# Reading a minibinder interface, one mutant at a time

The target is pyridoxine/pyridoxamine 5'-phosphate oxidase from *Gloeothece citriformis*: MDQSIADLRKNYTLTGLTEAEANPNPFVQFRLWFNQALEAQFLEPNAMTIATVTPDGKPSARMVLLKDFDERGFVFYTNYDSAKGQQLAQTPWAALVFWWDALERQVRIEGTVEKVSQEESDAYFASRPWESRLGAWVSDQSRVIESREVLENRLQALKDKYQAQDVPRPPHWGGFRVMPEKIEFWQGRPNRLHDRLCYKWIEGEKWIIERLSP

The starting design is a 91-residue minibinder: SKSIAEIYNELFSAALERYARENDNELAAEIFKAIFREGYEEIKALEGLSPEELAKGIRAIYFKHKVFLEDDSDEYQLLYGVFLRVLRSVQ

Backbone model:
Amino acid sequence: MDQSIADLRKNYTLTGLTEAEANPNPFVQFRLWFNQALEAQFLEPNAMTIATVTPDGKPSARMVLLKDFDERGFVFYTNYDSAKGQQLAQTPWAALVFWWDALERQVRIEGTVEKVSQEESDAYFASRPWESRLGAWVSDQSRVIESREVLENRLQALKDKYQAQDVPRPPHWGGFRVMPEKIEFWQGRPNRLHDRLCYKWIEGEKWIIERLSP
Amino acid sequence: SKSIAEIYNELFSAALERYARENDNELAAEIFKAIFREGYEEIKALEGLSPEELAKGIRAIYFKHKVFLEDDSDEYQLLYGVFLRVLRSVQ
């Protein structure tokens, strides 16, 4: 029997999140919640806000899509030359926020950032549709253009050049990995005493769990 | 009560107007307009299905079109917002 979003929300808000039942590994706990978001048929369960910091300490934030994660961290792909890409290169710290509103759930992640390997970026780029791969090259060359005709000529030249062959990844296109130091799971409750479990990475290579005030 | 095609049309029309006010990239605007027109016919073709099948169809149409947009573009964010609201209207 398929469950509605309303049924899932009721189940999770009534069950809550306890230290005894939470997985001691935050990546296993995140996988559980992510699979439950997939089950709830969110349009983009992998949508997340990323907050970055300029070299002089000013925050900036926008939505990106989680493309992969494991115990090394959380991966998304972007233009390294974008404002976020430059900020991450210069100030390699980020915060991530997942908001699964229909389940009354939030995940907050904070940590350091590094580029993924060229091989990992190449593999992900190659998995994209051919037209999207061409678009990555057009976008790089056309940040400021004089006319539609210039853009159309550039796109046609790229189509002629590659003619349905493999399109290589542009050097500016690639992935970042957010390597978490803190991960907080937030579960809404009917009594407004919401559960907040924060995992913190401690020297000695272990995660500890702390309950925060709702 | 409005059909999902009427809801889609209203939301996407507003998104197109907002996009045109805030951007002067004519190629991107034409791609976005093409997505709007194709999406309308695809959404309309779903009418009459059960709520579960409507949700699946709406998601499939969204994913078909989003692959042509960069994840952090204005076009992507507007497309996401339109499809999210259309999806919620049948859930």
């Amino acid at each position: 029997m398929d469950q509605s979003i309303a049924d899932l929300r009721k189940n999770y808000t009534l069950t809550g999140l306890t230290e005894a039942e939470a997985n001691p590994n935050p990546f296993v706990q995140f996988r559980l919640w992510f699979n439950q978001a997939l089950e709830a048929q969110f349009l983009e369960p992998n949508a997340m806000t990323i907050a970055t910091v300029t070299p002089d300490g000013k925050p900036s934030a926008r939505m990106v899509l989680l493309k992969d994660f494991d115990e090394r961290g959380f991966v998304f792909y972007t233009n390294y030359d974008s404002a976020k890409g430059q900020q991450l290169a210069q100030t390699p710290w980020a915060a991530l926020v997942f908001w699964w509103d229909a389940l009354e759930r939030q995940v907050r992640i904070e940590g350091t950032v590094e580029k993924v390997s060229q091989e990992e970026s190449d593999a992900y780029f190659a998995s994209r549709p051919w037209e999207s791969r061409l678009g990555a090259w057009v976008s790089d060359q056309s940040r400021v253009i004089e006319s539609r005709e210039v853009l159309e000529n550039r796109l046609q030249a790229l189509k002629d050049k590659y003619q349905a062959q493999d399109v290589p990844r542009p050097p500016h296109w690639g992935g970042f990995r957010v390597m978490p130091e803190k991960i907080e799971f937030w579960q809404g409750r009917p009594n407004r005493l919401h559960d907040r479990l924060c995992y913190k990475w401690i020297e000695g290579e272990k995660w500890i769990i702390e309950r925060l005030s709702p | 009560s409005k059909s999902i095609a009427e809801i889609y049309n209203e939301l996407f029309s507003a998104a197109l107007e907002r996009y045109a006010r805030e951007n002067d990239n004519e190629l991107a605007a034409e791609i976005f307009k093409a997505i709007f027109r194709e999406g309308y016919e695809e959404i309309k073709a779903l009418e009459g299905l059960s709520p579960e099948e409507l949700a699946k169809g709406i998601r499939a149409i969204y994913f078909k079109h989003k692959v042509f947009l960069e994840d952090d573009s204005d076009e992507y964010q507007l497309l996401y917002g339109v499809f999210l609201r259309v999806l919620r209207s049948v859930q």

The site combines a hydrophobic patch, made of target Leu43, Met63 and Leu65, with charged groups such as target Glu44, Lys67, Lys84 and Asp101. The starting binder meets it mainly through helices 3 and 4 and the loop between them. Below, target residues are always called such; all other residues, and all mutations, belong to the binder.

Every structure here, and every verdict on whether binding rises, falls or holds, is computed rather than measured.

## Mutant 1

Problem: True or false: p.Tyr62Arg + p.Glu70Tyr would outperform the starting design in binding the target.

Solution: False, it is predicted to underperform by far. In helix 3, Tyr62 lies against target Leu43 and hydrogen-bonds to target Glu44, while Glu70 only grazes target Ala136 and Trp173. The mutant cannot be placed reliably on the target. Losing one ring or adding the other could be responsible.

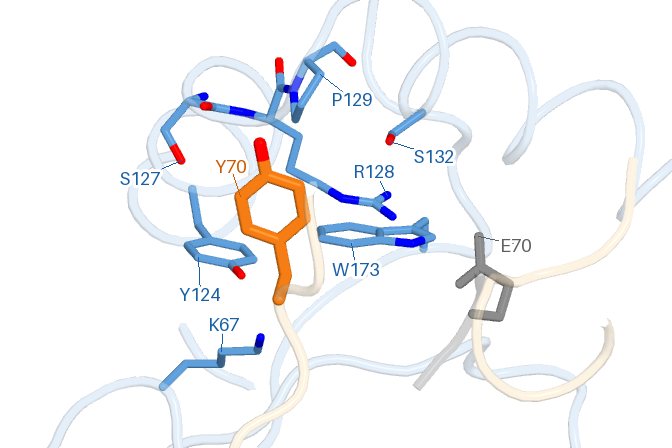
p.Glu70Tyr laid onto the earlier pose near target Arg128, Ser132 and Trp173, with the old side chain gray, the new one orange and target residues blue. Only one of the repeated predictions is pictured each time, with dashes for its possible hydrogen bonds; the discussion ignores those that don't recur across predictions.

## Mutant 2

Problem: Is p.Val67Asn + p.Arg88Gly + p.Ser89Glu an upgrade over the running best?

Solution: No, it is a predicted downgrade, with no dependable bound structure. Val67's backbone hydrogen-bonds to target Ser132, Arg88 forms a salt bridge with target Asp101, and Ser89 has no lasting contact. Glycine cannot make that bridge and may also loosen helix 4.

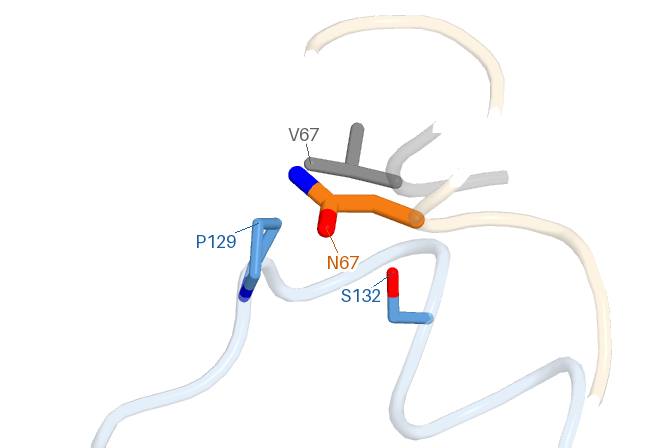
p.Val67Asn beside target Pro129 and Ser132.

## Mutant 3

Problem: How does p.Phe63His + p.Ser73Asp + p.Tyr76Leu affect recognition of the target?

Solution: Predicted recognition improves, and this becomes the running best. Where Phe63 only brushes the target, His63 hydrogen-bonds to the backbone of target Leu43. Leu76 keeps tyrosine's contacts with target Met63 and Leu65, and position 73 still lacks a steady partner. The binder shifts, pairing Asp71 with target Arg128. Histidine's polar ring plausibly helps, but no mutation can be credited alone.

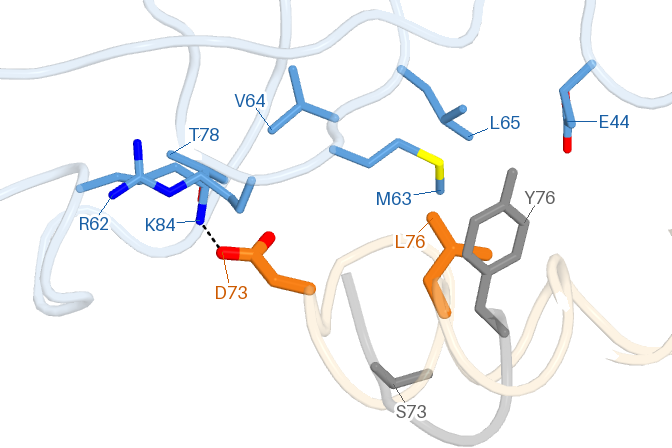
p.Tyr76Leu + p.Ser73Asp near target Met63, Leu65, Thr78 and Lys84.

## Mutant 4

Problem: True or false: with p.Glu52Val + p.Glu70Val + p.Val90Asn, the binder no longer binds as well as the running best.

Solution: True, it is expected to bind far less well, and its placement is uncertain. Glu52 and Val90 have no steady contacts to lose, and Glu70 only skims target Arg128. The contacts explain little, though removing an acid near that arginine may matter.

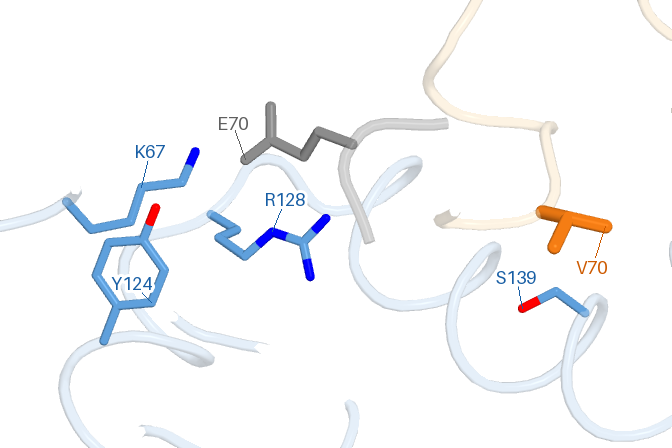
p.Glu70Val laid onto the earlier pose near target Lys67, Tyr124 and Arg128.

## Mutant 5

Problem: True or false: p.Tyr62Arg + p.Tyr80His + p.Arg88Val would outperform the running best.

Solution: False, it is predicted to fall far short, and no convincing complex emerges. Both tyrosines cover target Leu43 and Glu44, with Tyr80 also reaching target Met63. More polar replacements probably suit this partly greasy surface poorly, and valine cannot keep Arg88's bridge to target Asp101.

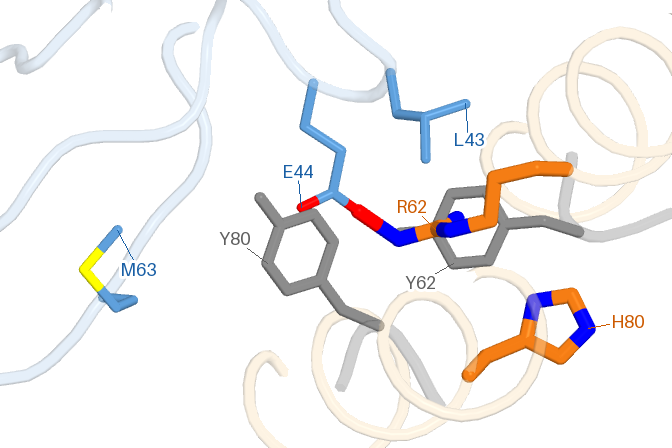
p.Tyr62Arg + p.Tyr80His beside target Leu43, Glu44 and Met63.

## Mutant 6

Problem: Is p.Arg88Lys an upgrade over the running best?

Solution: Yes, it is a predicted upgrade and is carried forward. Lysine preserves the salt bridge from helix 4 to target Asp101. Elsewhere, Lys66 no longer sits close to the like charge of target Lys67. Reduced repulsion may contribute, since the contact at position 88 does not itself explain the gain.

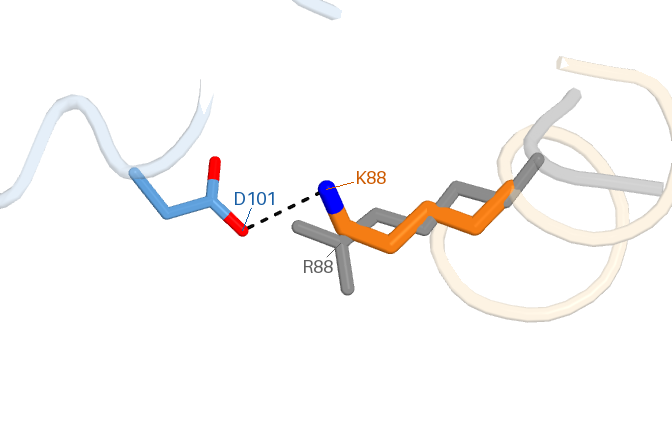
p.Arg88Lys beside target Asp101.

## Mutant 7

Problem: What does p.Ala34Glu + p.Asp71Gln + p.Glu75Ala do to recognition?

Solution: Modelled recognition improves, giving a new running best. In the loop, Asp71 rests against target Trp173; the longer, neutral Gln71 adds hydrogen bonds to target Ser132 and Trp173 and touches target Ala136. Glu34 loses alanine's contact with target Arg148, and position 75 stays unengaged. The binder shifts, with Asn25 bonding to the backbone of target Val138 and Ser139, and Glu26 meeting target Ile145. The gain may come from this whole rearrangement.

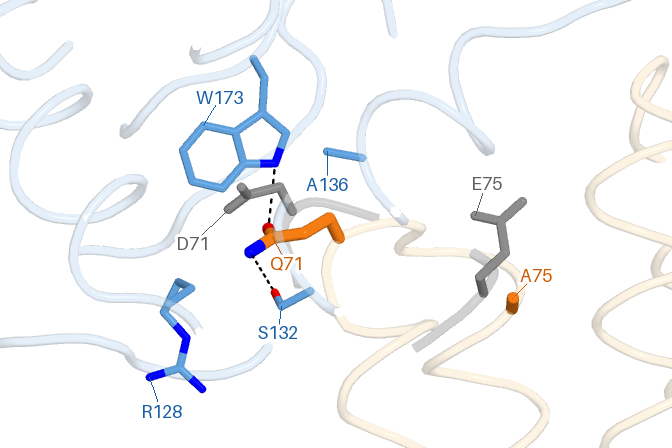
p.Asp71Gln + p.Glu75Ala near target Ser132, Ala136 and Trp173, with the old binder laid onto the new pose.

## Mutant 8

Problem: True or false: with p.Glu70Gln, the binder no longer matches the running best.

Solution: True, predicted binding is far weaker. By now Glu70 forms a salt bridge with target Arg128 and a hydrogen bond with target Ser132. Gln70 manages only a hydrogen bond to that arginine, and neighbouring Gln71 loses its hydrogen bonds. Because glutamine is nearly glutamate's size, the missing charge is the likely cause.

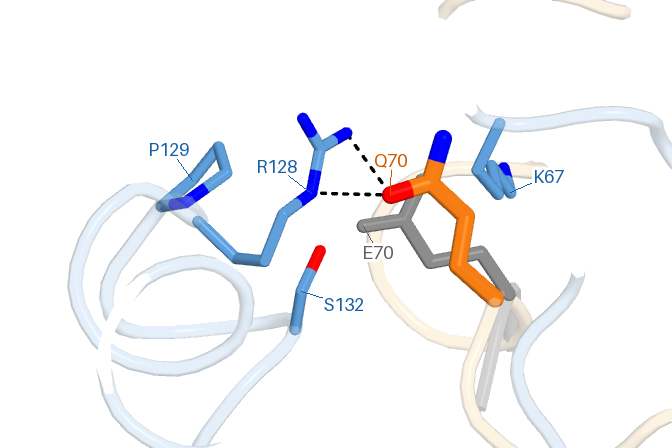
p.Glu70Gln near target Lys67, Arg128 and Ser132.

## Mutant 9

Problem: True or false: p.Phe68Trp would outperform the running best.

Solution: False, the two are predicted to roughly tie, so Phe68 stays. Phenylalanine lies against target Glu131, Gly135 and Val138, whereas tryptophan meets target Trp130, Glu131 and Leu134. The larger ring seems to trade one patch for another of similar value.

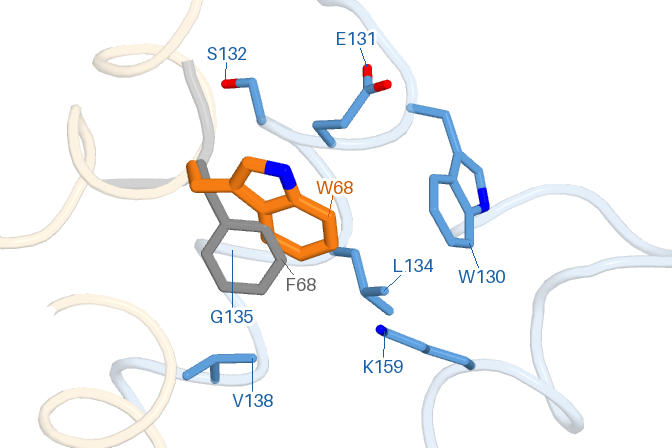
p.Phe68Trp among target Trp130, Glu131, Leu134, Gly135 and Val138.

## Mutant 10

Problem: Is p.Glu70Lys an upgrade over the running best?

Solution: No, it is a large predicted downgrade, with no trustworthy placement. Lysine puts a positive charge where Glu70 pairs with target Arg128, presumably turning attraction into repulsion. Together with the glutamine result, this argues for an acid here.

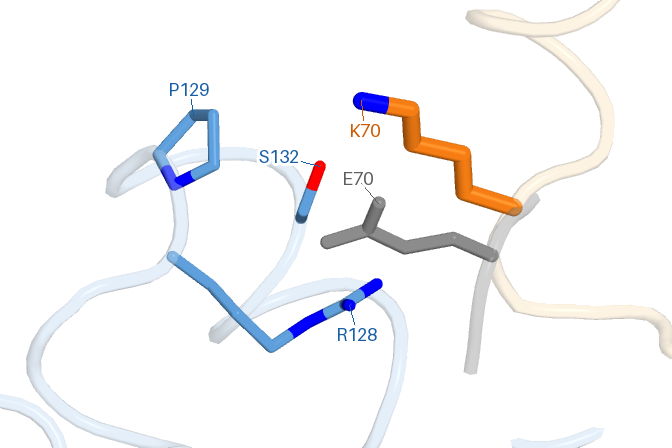
p.Glu70Lys near target Arg128, Pro129 and Ser132.

## Mutant 11

Problem: Can you work out the effect of p.Glu26Asn + p.Arg59Met + p.Tyr80Val on recognition?

Solution: Predicted recognition suffers greatly. Glu26 touches target Val144 and bonds to the backbone of target Ile145; the shorter Asn26 does neither. Tyr80 spans target Leu43, Glu44, Ala47 and Met63, but Val80 reaches only the methionine. Met59 keeps arginine's contact with target Leu43 and adds target Gln41, so lost reach at positions 26 and 80 seems the likelier explanation.

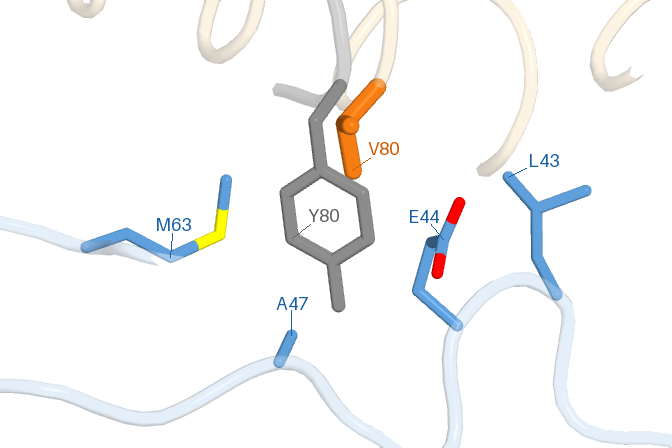
p.Tyr80Val beside target Leu43, Glu44, Ala47 and Met63.

## Mutant 12

Problem: True or false: with p.Gln71Pro + p.Leu76Val, the binder no longer binds as well as the running best.

Solution: False; it is predicted to bind better, and both mutations are kept. Pro71 gives up glutamine's hydrogen bond to target Ser132 but nestles against target Ser132, Gly135, Ala136 and Trp173, bonding to the tryptophan through its backbone. Val76, like leucine, touches target Leu65. Glu34 gains a salt bridge to target Arg148, and Glu70 gains one to target Lys67. Proline may stiffen the loop in a useful shape, though its effect is not separated from valine's.

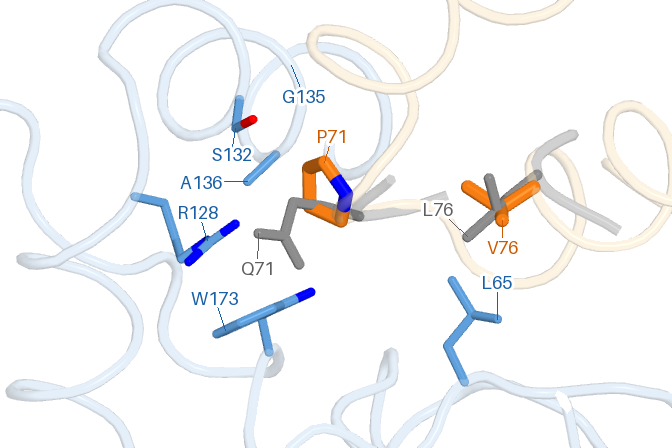
p.Gln71Pro + p.Leu76Val near target Leu65, Ser132, Gly135, Ala136 and Trp173.

## Mutant 13

Problem: True or false: p.Tyr62Phe + p.Tyr80Arg would outperform the running best.

Solution: False, it is expected to do far worse, and its bound arrangement is unresolved. Phenylalanine lacks the hydroxyl that Tyr62 offers target Glu44. Arginine brings a flexible, charged chain where Tyr80 covers target Leu43, Ala47 and Met63. Either change could be costly.

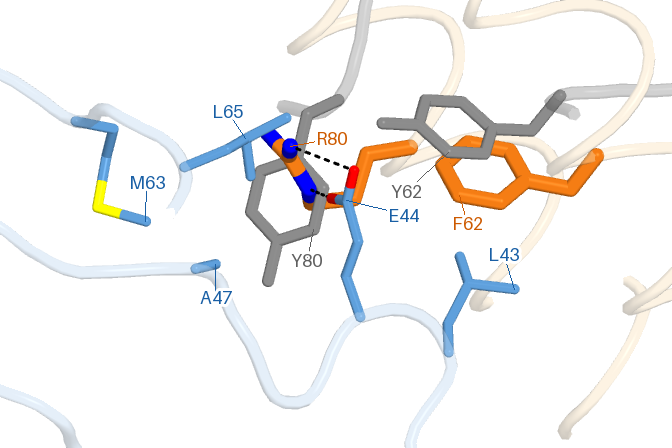
p.Tyr62Phe + p.Tyr80Arg near target Leu43, Glu44, Ala47 and Met63.

## Mutant 14

Problem: Is p.Asn25Asp + p.Lys64Tyr + p.Val76Phe an upgrade over the running best?

Solution: No, it is a steep predicted downgrade. Asn25 hydrogen-bonds to the backbone of target Val138, Ser139 and Gln141. Asp25 loses these bonds, perhaps because its carboxylate cannot donate hydrogen as an amide does. Position 64 has no steady contact either way. Phe76 retains target Leu65 and adds target Met63, but its bulk may contribute to the accompanying shift of the binder.

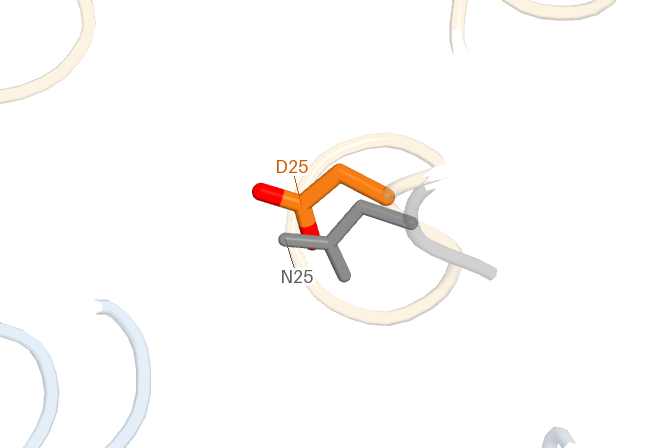
p.Asn25Asp with the old binder laid onto the new pose and no target residue near enough to draw.

## Mutant 15

Problem: How does p.Leu27Tyr change recognition of the target?

Solution: Computed recognition suffers. In helix 2, Leu27 sits against target Val138 and Leu151. Tyrosine keeps both and adds target Ser139, yet Asn25 loses its bond to that serine, Glu26 parts from target Val144, and Ile31 from target Leu155. The bigger ring may be wedging its neighbours away.

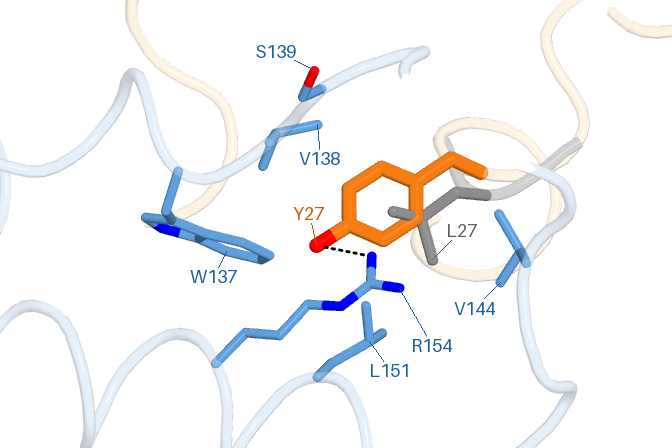
p.Leu27Tyr near target Val138, Ser139 and Leu151, with the old binder laid onto the new pose.

## Mutant 16

Problem: True or false: with p.Phe68Asn + p.Tyr80Lys + p.Leu87Met, the binder no longer matches the running best.

Solution: True, it is predicted to bind far less well and finds no clear seat. Polar chains replace the rings that cover target Gly135 and Val138 (Phe68) and target Leu43 and Met63 (Tyr80), probably sacrificing packing in both places. Leu87 makes only glancing contact with target Leu43, so its replacement may matter less.

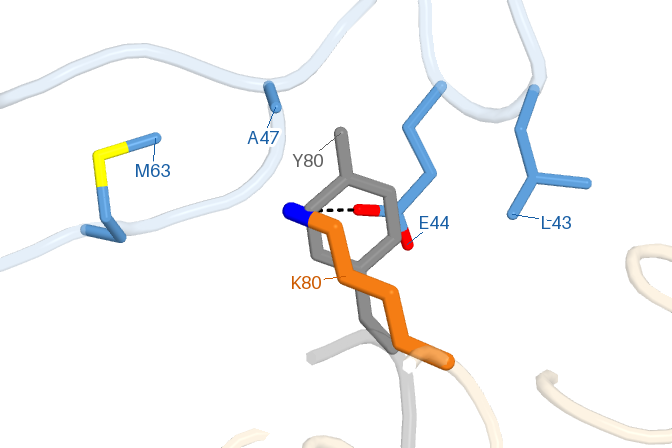
p.Tyr80Lys beside target Leu43, Glu44, Ala47 and Met63.

## Mutant 17

Problem: True or false: p.Asn25Gln + p.Tyr62His + p.Glu70Leu would outperform the running best.

Solution: False, predicted binding is far poorer, with no reliable complex to inspect. Leucine cannot keep Glu70's salt bridges to target Lys67 and Arg128, which may be enough, given the single mutations there. The other changes could also disturb Asn25's bonds to the target backbone and Tyr62's bond to target Glu44.

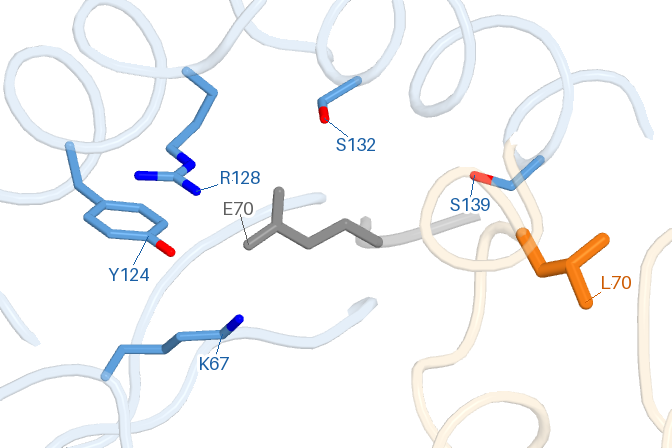
p.Glu70Leu laid onto the earlier pose near target Lys67, Arg128 and Ser132.

## Mutant 18

Problem: Is p.Asn25Glu + p.Arg59Pro + p.Tyr62Phe an upgrade over the running best?

Solution: No, it is a severe predicted downgrade, and its position on the target is in doubt. Glu25 lacks the amide that bonds to the backbone around target Ser139, and Phe62 lacks the hydroxyl for target Glu44. Proline may distort helix 3 where Arg59 leans on target Leu43. Their separate costs are unknown.

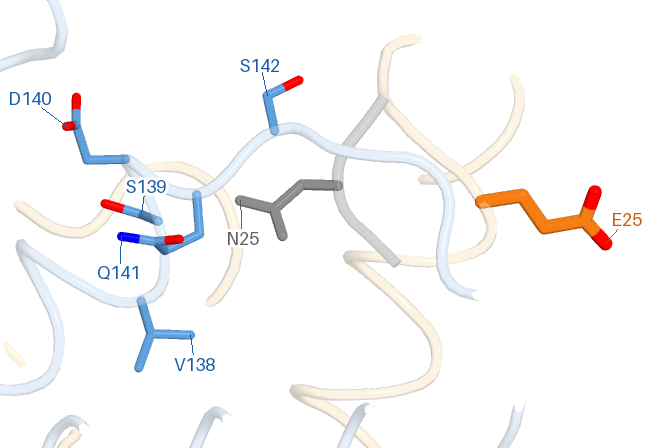
p.Asn25Glu laid onto the earlier pose near target Val138, Ser139 and Gln141.

## What the target wants

The overall best is mutant 12: SKSIAEIYNELFSAALERYARENDNELAAEIFKEIFREGYEEIKALEGLSPEELAKGIRAIYHKHKVFLEPDDDAVQLLYGVFLRVLKSVQ

It is predicted to bind far better than the starting design, from which it differs by p.Ala34Glu + p.Phe63His + p.Asp71Pro + p.Ser73Asp + p.Glu75Ala + p.Tyr76Val + p.Arg88Lys.

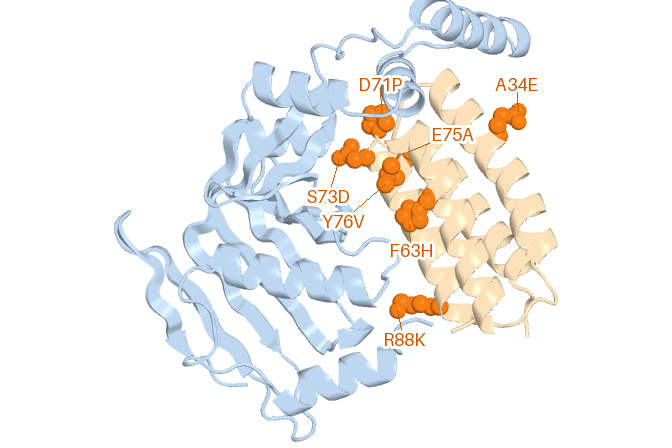
The final complex, with the target pale blue, the binder pale orange and side chains that differ from the start as orange spheres.

The predictions most clearly favor glutamate at position 70, facing target Lys67 and Arg128. Single mutations also favor lysine over arginine at 88, opposite target Asp101, and leucine over tyrosine at 27, against target Val138 and Leu151. Position 68 accepts phenylalanine or tryptophan.

With less certainty, because the mutations come in groups, the predictions favor tyrosines at 62 and 80 over target Leu43 and Glu44, and side chains that hydrogen-bond to the target backbone, as Asn25, Glu26 and His63 do. They also favor proline at 71 against target Trp173, together with a compact hydrophobic residue at 76 against target Leu65. In the final model, Glu30 and Glu34 pair with target Arg148, and Asp73 and Asp74 with target Lys84.

The predictions argue against neutralising or reversing the charge at 70 and adding bulk at 27, and, more tentatively, against replacing Asn25, Tyr62 or Tyr80.